Researcher: The target is a PilZ domain-containing protein from Qipengyuania, possibly just one domain of it, and the binder is a 69-residue minibinder.

Target sequence: MTLQQRTFDRAASNLVIDCIVLRRRERAILCDISASGCRMELFDGFVQLGSTIIFELDERLAFAGEVVWTRGGEAGVQFTKPLPASIMTALEM

Starting design: SNIYLEYDLDNLQGLAEKAGNSEEGLDVVADFAEPVGRLLDPENRRKLEAAVESRDSAAVLRFIDEFRQ

Predicted structure:
Amino acid sequence: MTLQQRTFDRAASNLVIDCIVLRRRERAILCDISASGCRMELFDGFVQLGSTIIFELDERLAFAGEVVWTRGGEAGVQFTKPLPASIMTALEM
Amino acid sequence: SNIYLEYDLDNLQGLAEKAGNSEEGLDVVADFAEPVGRLLDPENRRKLEAAVESRDSAAVLRFIDEFRQ
Repeated sequence: MTLQQRTFDRAASNLVIDCIVLRRRERAILCDISASGCRMELFDGFVQLGSTIIFELDERLAFAGEVVWTRGGEAGVQFTKPLPASIMTALEM
Repeated sequence: SNIYLEYDLDNLQGLAEKAGNSEEGLDVVADFAEPVGRLLDPENRRKLEAAVESRDSAAVLRFIDEFRQ
């Protein structure tokens, strides 16, 4: 896979982000981000099905999602409120 | 005004409504309120912090209603 291809696919949808999982600050990578949800993986640890995850971007934006599936170290997250287009643009999506 | 703030307040409102006064729900509200507070002026940040510390989701909802007036 070339650098150009990787940049177009993963950099556009990959986001390293701080999050809070029930009082604990964690770091995660989000993939395949859409207005309604994403895939995620914690750098260290696992999330539970049904958990609420709070994502924090640059002290300007917070958004929340619920874990709707897990598979190995990955989780699917449905956002509690869809991200509007302006916020998707700020995430460079 | 601030599109990020409106989105964050809508989320906080939904989380507070969902929480009721359950311990886990109030913890989620408190965790979300921290970044929201950073978008507010000092006086409103303090009011939000006080509402969150009360462990009463209705206080958080009242703050949001009053702030948006």

Where is the site?

Modeller: It lies mostly on the target's strands and loops. Binder helix 1 runs along target L61 to E66 and T80 to I87, while helix 2 faces target I20 to R25 and T52 to A64. All structures here are generated by a model, and their binding effects are computed rather than measured.

Researcher: The first step is G14A, in binder helix 1. Is it expected to keep, gain or lose binding?

Modeller: It is likely to gain binding, and becomes the running best. Glycine has no steady target contact, and alanine only grazes target T80 and K81. Binder L15 also comes to rest on target A64, while binder N11 loses a hydrogen bond to target T80. Alanine favors a helix more than glycine does, so it may help by steadying this stretch.

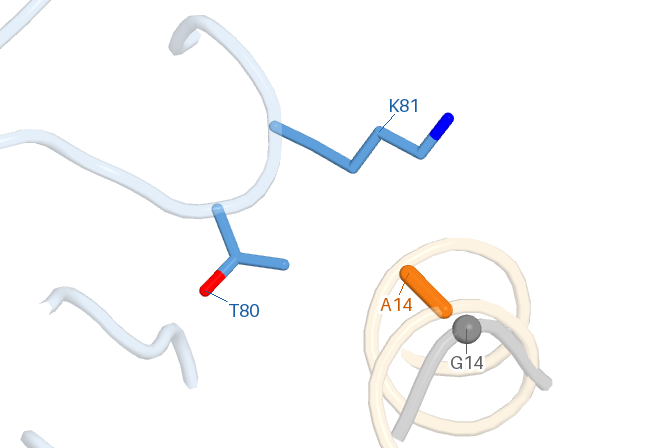
G14A beside target T80 and K81, with the old side chain gray, the new one orange and target residues blue. Dashes in these pictures mark polar contacts in a single prediction; the text follows the consensus of the predictions, so the two can differ.

Researcher: How should K18I, further along helix 1, rank against the running best?

Modeller: Below it in predicted binding, so lysine stays. The replacement exchanges a salt bridge with target E66 for a faint touch on target T80. The lost charge pair is one possible cause; another is that isoleucine, branched close to the backbone, fits this helical position poorly.

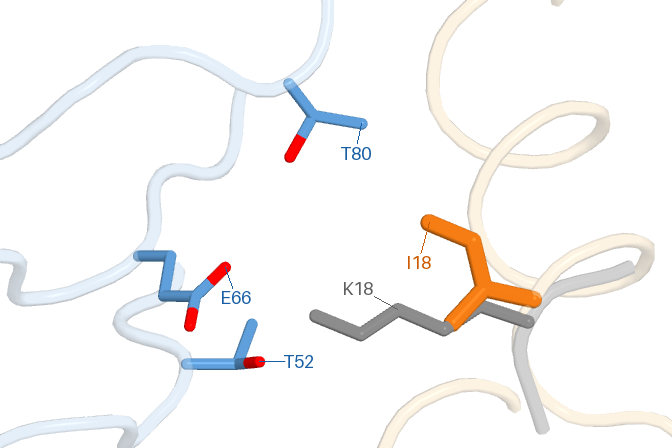
K18I with target T52, E66 and T80.

Researcher: Should F32M, in helix 2, go into an affinity-maturation round?

Modeller: Yes, it is predicted to boost binding and is carried forward. Phenylalanine lies against target I54, A62, F63 and A64, and methionine keeps all but A64. Meanwhile, binder Y4 and D8 reach target L61, and binder Y7 reaches target P82. A slimmer, flexible hydrophobic chain may let helix 1 settle more closely.

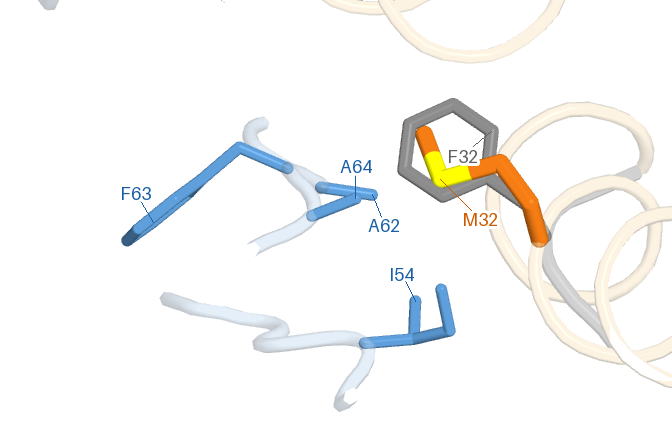
F32M with target I54, A62, F63 and A64.

Researcher: True or false: M32L, at the same position, binds less tightly than the running best.

Modeller: False, predicted binding is roughly equal, and methionine is retained. Leucine meets the same target residues, I54, A62 and F63. This patch appears to suit a medium-sized nonpolar side chain, with no special need for sulfur.

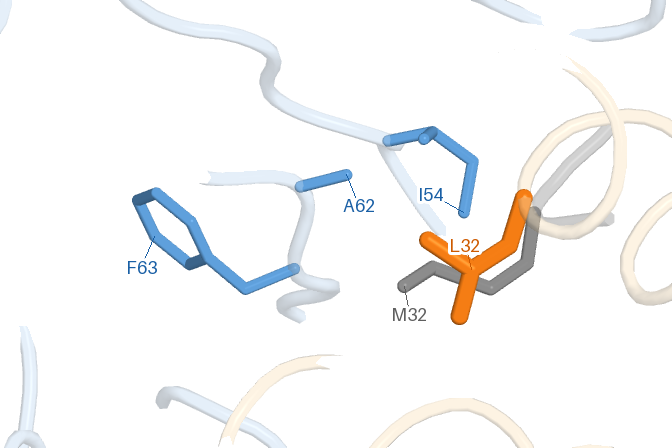
M32L with target I54, A62 and F63.

Researcher: What is expected of P35T in helix 2: a gain, a loss or no change?

Modeller: A likely loss of binding, so proline stays. Proline sits against target E56 and A62. Threonine keeps the A62 contact and hydrogen-bonds to E56, but binder M32 slips off target F63. The proline ring may shape the helix in a way that the new bond cannot make up for.

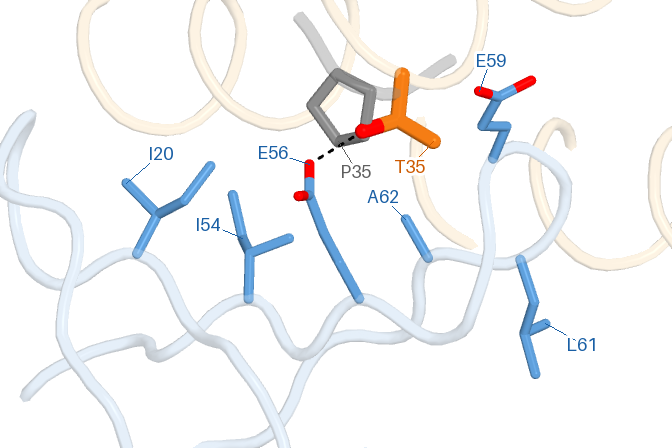
P35T with target I20, I54, E56, E59, L61 and A62.

Researcher: Where does N11L, in helix 1, rank?

Modeller: Far below the running best in the predictions, and it is dropped. In the running best, asparagine touches target F63 and K81 and hydrogen-bonds to the backbone of target A64. Leucine contacts all three, plus target T80, but cannot make the bond. Binder Y7 and L15 also lose hold of target P82 and A64, respectively. Covering a polar backbone group with a nonpolar side chain is probably costly.

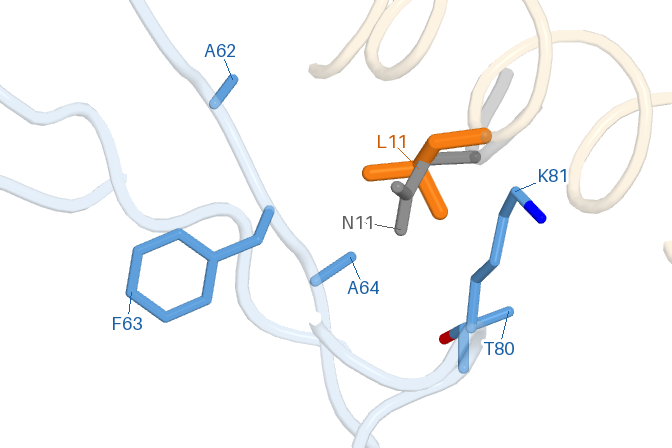
N11L with target A62, F63, A64, T80 and K81.

Researcher: Does L15I, one helical turn further on, belong in a maturation round?

Modeller: No, it is predicted to undermine binding. Leucine rests on target A64, whereas isoleucine only brushes target I54 and A64. Binder N11 also loses its backbone bond to A64 and its contact with target F63. Moving the branch toward the backbone seems to disturb the neighboring fit, even at the same size.

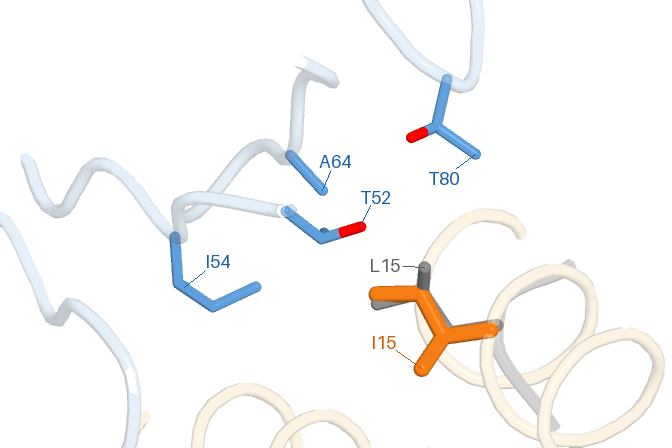
L15I with target T52, I54, A64 and T80.

Researcher: True or false: V28A, in helix 2, weakens binding.

Modeller: False, the two are computed to bind about equally, and valine remains. Either side chain contacts target T52. With alanine, binder L15 reaches T52 too, while binder D27 loses its salt bridge to target R23. Valine's extra bulk appears dispensable.

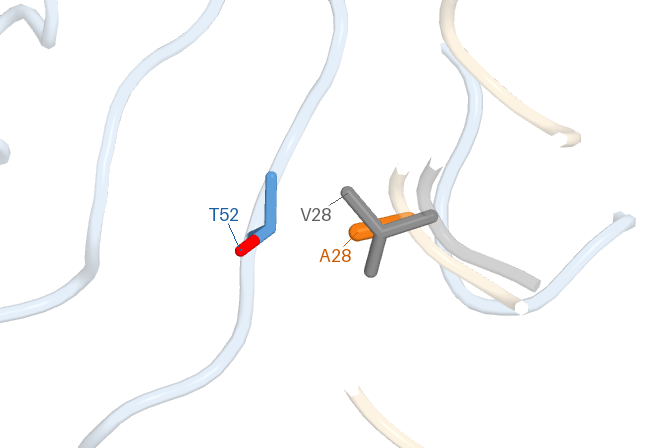
V28A with target T52.

Researcher: Back in helix 1, would A14D keep, gain or lose binding?

Modeller: It is expected to lose a great deal, so alanine stays. Where alanine skims target T80 and K81, aspartate presses against K81 and forms a salt bridge. However, binder N11 loses both target F63 and its bond to the target A64 backbone, and binder Y7 leaves target P82. The larger, charged group, which also favors helices less, may unseat these neighbors.

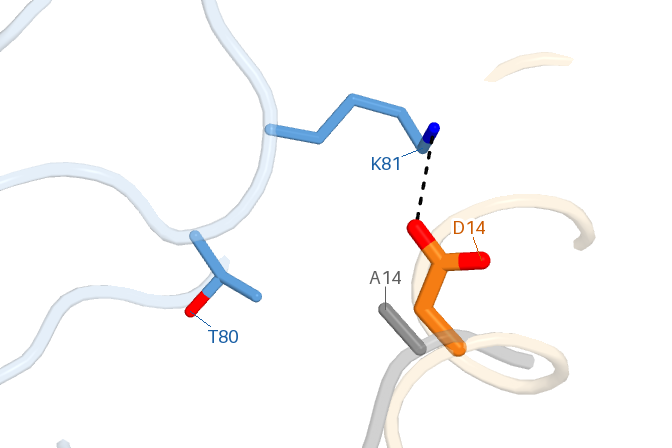
A14D with target T80 and K81.

Researcher: How does N11S compare with the running best?

Modeller: It ranks lower in predicted binding and is set aside. Serine makes only a glancing contact with target K81, giving up asparagine's contact with target F63 and its bond to the target A64 backbone. Although polar, it is probably too short to reach.

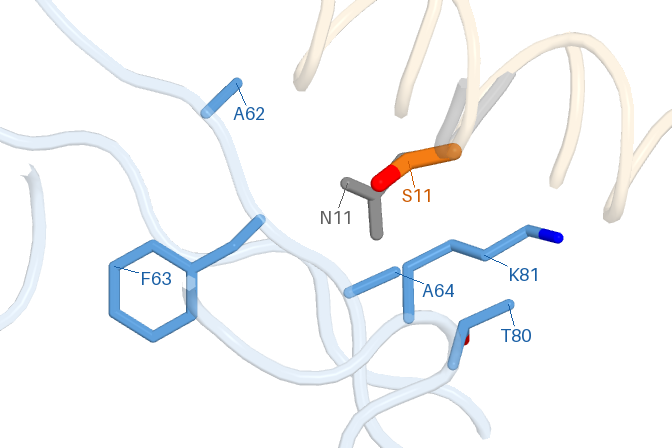
N11S with target A62, F63, A64, T80 and K81.

Researcher: Should L39I, in helix 2, be included for maturation?

Modeller: It is optional, since predicted binding is unaffected, and the running best keeps leucine. Both side chains lie against target R60, and no other contacts shift. Branching seems to matter less here than at binder position 15.

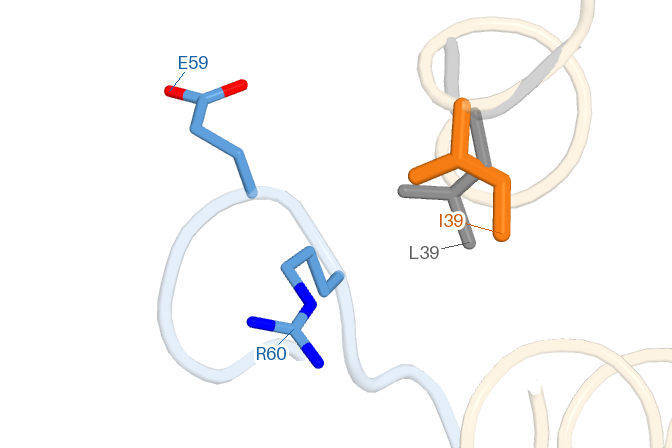
L39I with target E59 and R60.

Researcher: True or false: R55L, in a binder loop, binds less tightly.

Modeller: False, modelled binding is about the same, and arginine stays. It sits near target R23, another positive charge, while leucine has no lasting target contact. Removing that apparent repulsion brings no benefit, perhaps because water already screens it.

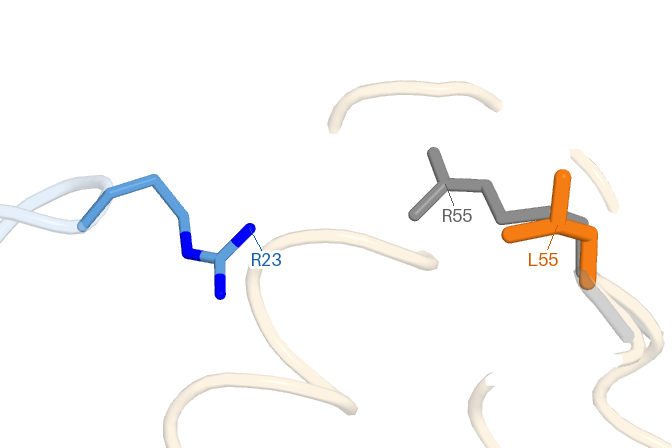
R55L with target R23.

Researcher: Is D31K, in helix 2, likely to gain, keep or lose binding?

Modeller: It is predicted to lose heavily and is not kept. Aspartate contacts target I20 and R23 and hydrogen-bonds to the R23 backbone. Lysine retains only I20, and binder D27 also comes away from R23. The replacement removes a hydrogen-bond acceptor and brings positive charge toward an arginine, and both probably contribute.

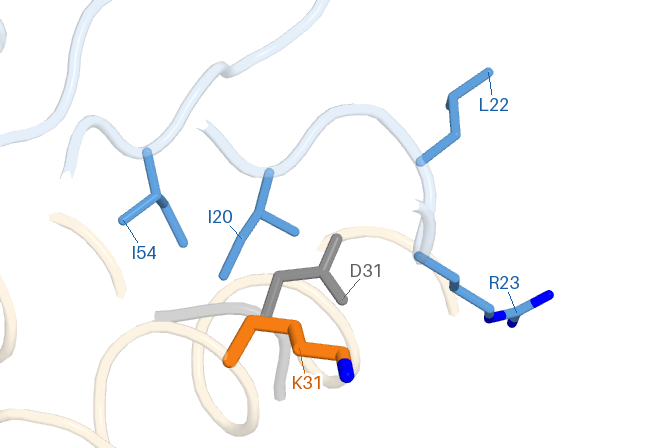
D31K with target I20, L22, R23 and I54.

Researcher: How should N11A be ranked?

Modeller: Below the running best in computed binding, so asparagine remains. Like serine, alanine hardly reaches target K81 and loses target F63 and the bond to the target A64 backbone. Binder Y7 also lets go of target L61 and P82. A small side chain apparently leaves this spot unfilled.

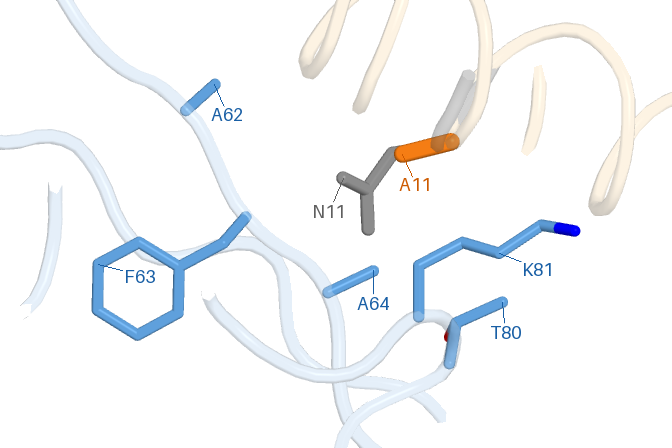
N11A with target A62, F63, A64, T80 and K81.

Researcher: Should Y7E, in helix 1, enter a maturation round?

Modeller: No, it is expected to undermine binding severely. Tyrosine nestles among target L61, F63, K81, P82, L83, P84 and I87, and hydrogen-bonds to the K81 backbone. Glutamate forms a salt bridge with K81 but otherwise keeps only L61 and P84. A charge pair seems a poor substitute for a ring filling this largely hydrophobic pocket.

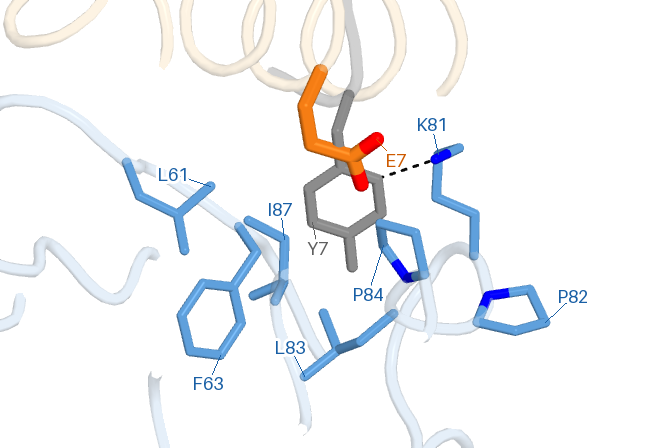
Y7E with target L61, F63, K81, P82, L83, P84 and I87.

Researcher: True or false: D8A, next door, binds less tightly than the running best.

Modeller: False, it is predicted to bind more tightly and becomes the new running best. Aspartate touches target L61 and A62 and hydrogen-bonds to the A62 backbone, while alanine just grazes A62. Elsewhere, binder I3 now meets target P84 and I87, and binder R38 meets target E59. Stripping water from the aspartate may cost more than its bond returns, and alanine may also firm up the helix.

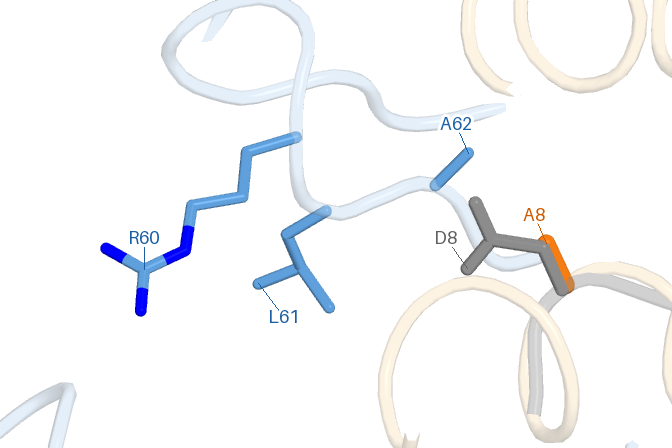
D8A with target R60, L61 and A62.

Researcher: Would K18Y keep, gain or lose binding?

Modeller: It is likely to keep it, and the running best is unchanged. Lysine's salt bridge to target E66 disappears, and tyrosine finds no stable target contact. That suggests the bridge is dispensable, so its loss alone is a poor explanation for K18I. Isoleucine's shape may be responsible, though the two replacements are made on different backgrounds.

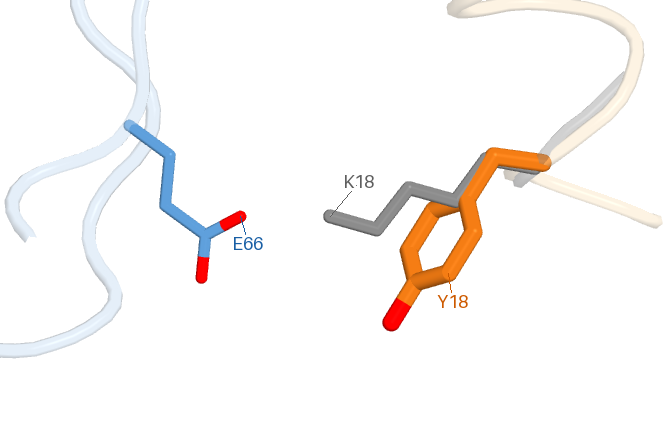
K18Y with target E66.

Researcher: Where does N11E stand against the running best?

Modeller: Below it in predicted binding, so it is left out. Glutamate still hydrogen-bonds to the target A64 backbone and adds a bond to target T80, but loses asparagine's packing against target F63 and K81. Binder I3 also leaves target P84 and I87. Hydrogen bonding alone appears insufficient, and asparagine's length and neutrality probably matter too.

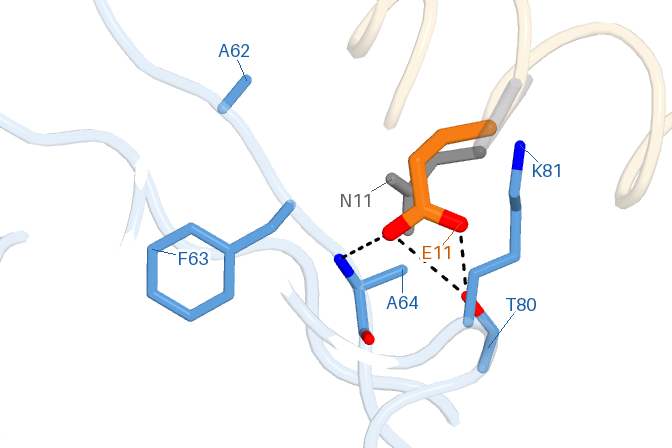
N11E with target A62, F63, A64, T80 and K81.

Researcher: Should Y7R go into a maturation round?

Modeller: No, it is predicted to weaken binding, and tyrosine stays. Arginine touches target P84 and hydrogen-bonds to the target P82 backbone, but abandons the rest of tyrosine's pocket. Binder I3 and Y4 both lose target I87. With either charge disfavored, the pocket seems to prefer a broad, neutral ring.

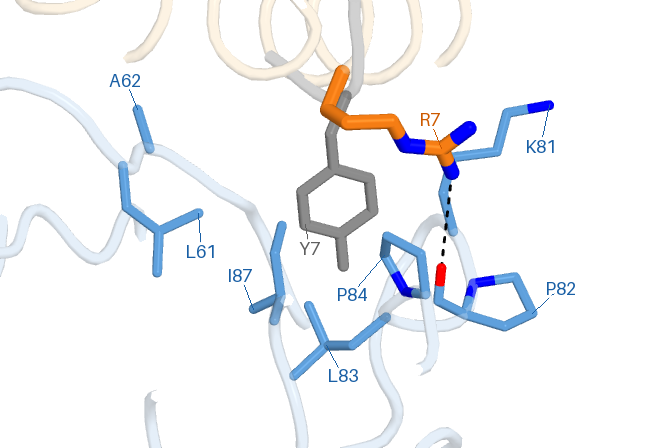
Y7R with target L61, A62, K81, P82, L83, P84 and I87.

Researcher: Which design is best overall?

Modeller: The one carrying G14A, F32M and D8A. It ranks far above the start in predicted binding, and its modelled interface is a confident one.

Final design: SNIYLEYALDNLQALAEKAGNSEEGLDVVADMAEPVGRLLDPENRRKLEAAVESRDSAAVLRFIDEFRQ

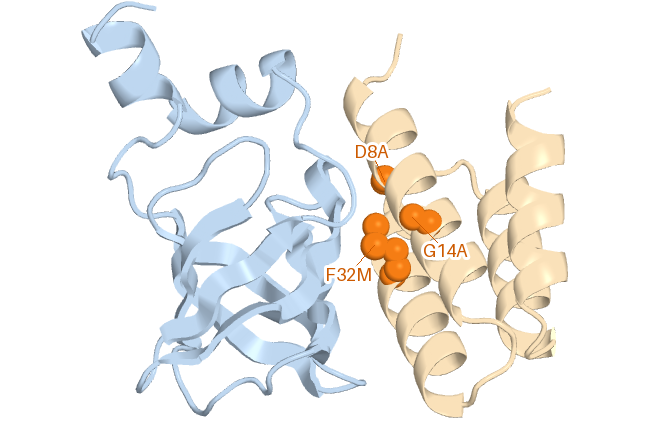
The whole final complex, with the target pale blue, the binder pale orange and side chains that differ from the start as orange spheres.

Researcher: So what does this target want from a binder?

Modeller: On helix 1, the predictions favor tyrosine at position 7, filling the pocket between target L61, F63 and K81 to I87. They favor asparagine at 11, which combines close packing with a bond to the target A64 backbone, leucine at 15, and small, helix-friendly alanines at 8 and 14.

On helix 2, they favor aspartate at 31 beside target R23, methionine or leucine at 32 over target I54, A62 and F63, and proline at 35. Binder positions 28, 39 and 55 tolerate the replacements tried, and 18 accepts lysine or tyrosine.

They argue against charge at binder positions 7 and 11, a nonpolar or shortened side chain at 11, aspartate at 14, isoleucine at 15 or 18, and lysine at 31. On this surface, a new salt bridge or hydrogen bond is not predicted to pay when it disrupts the packing around it.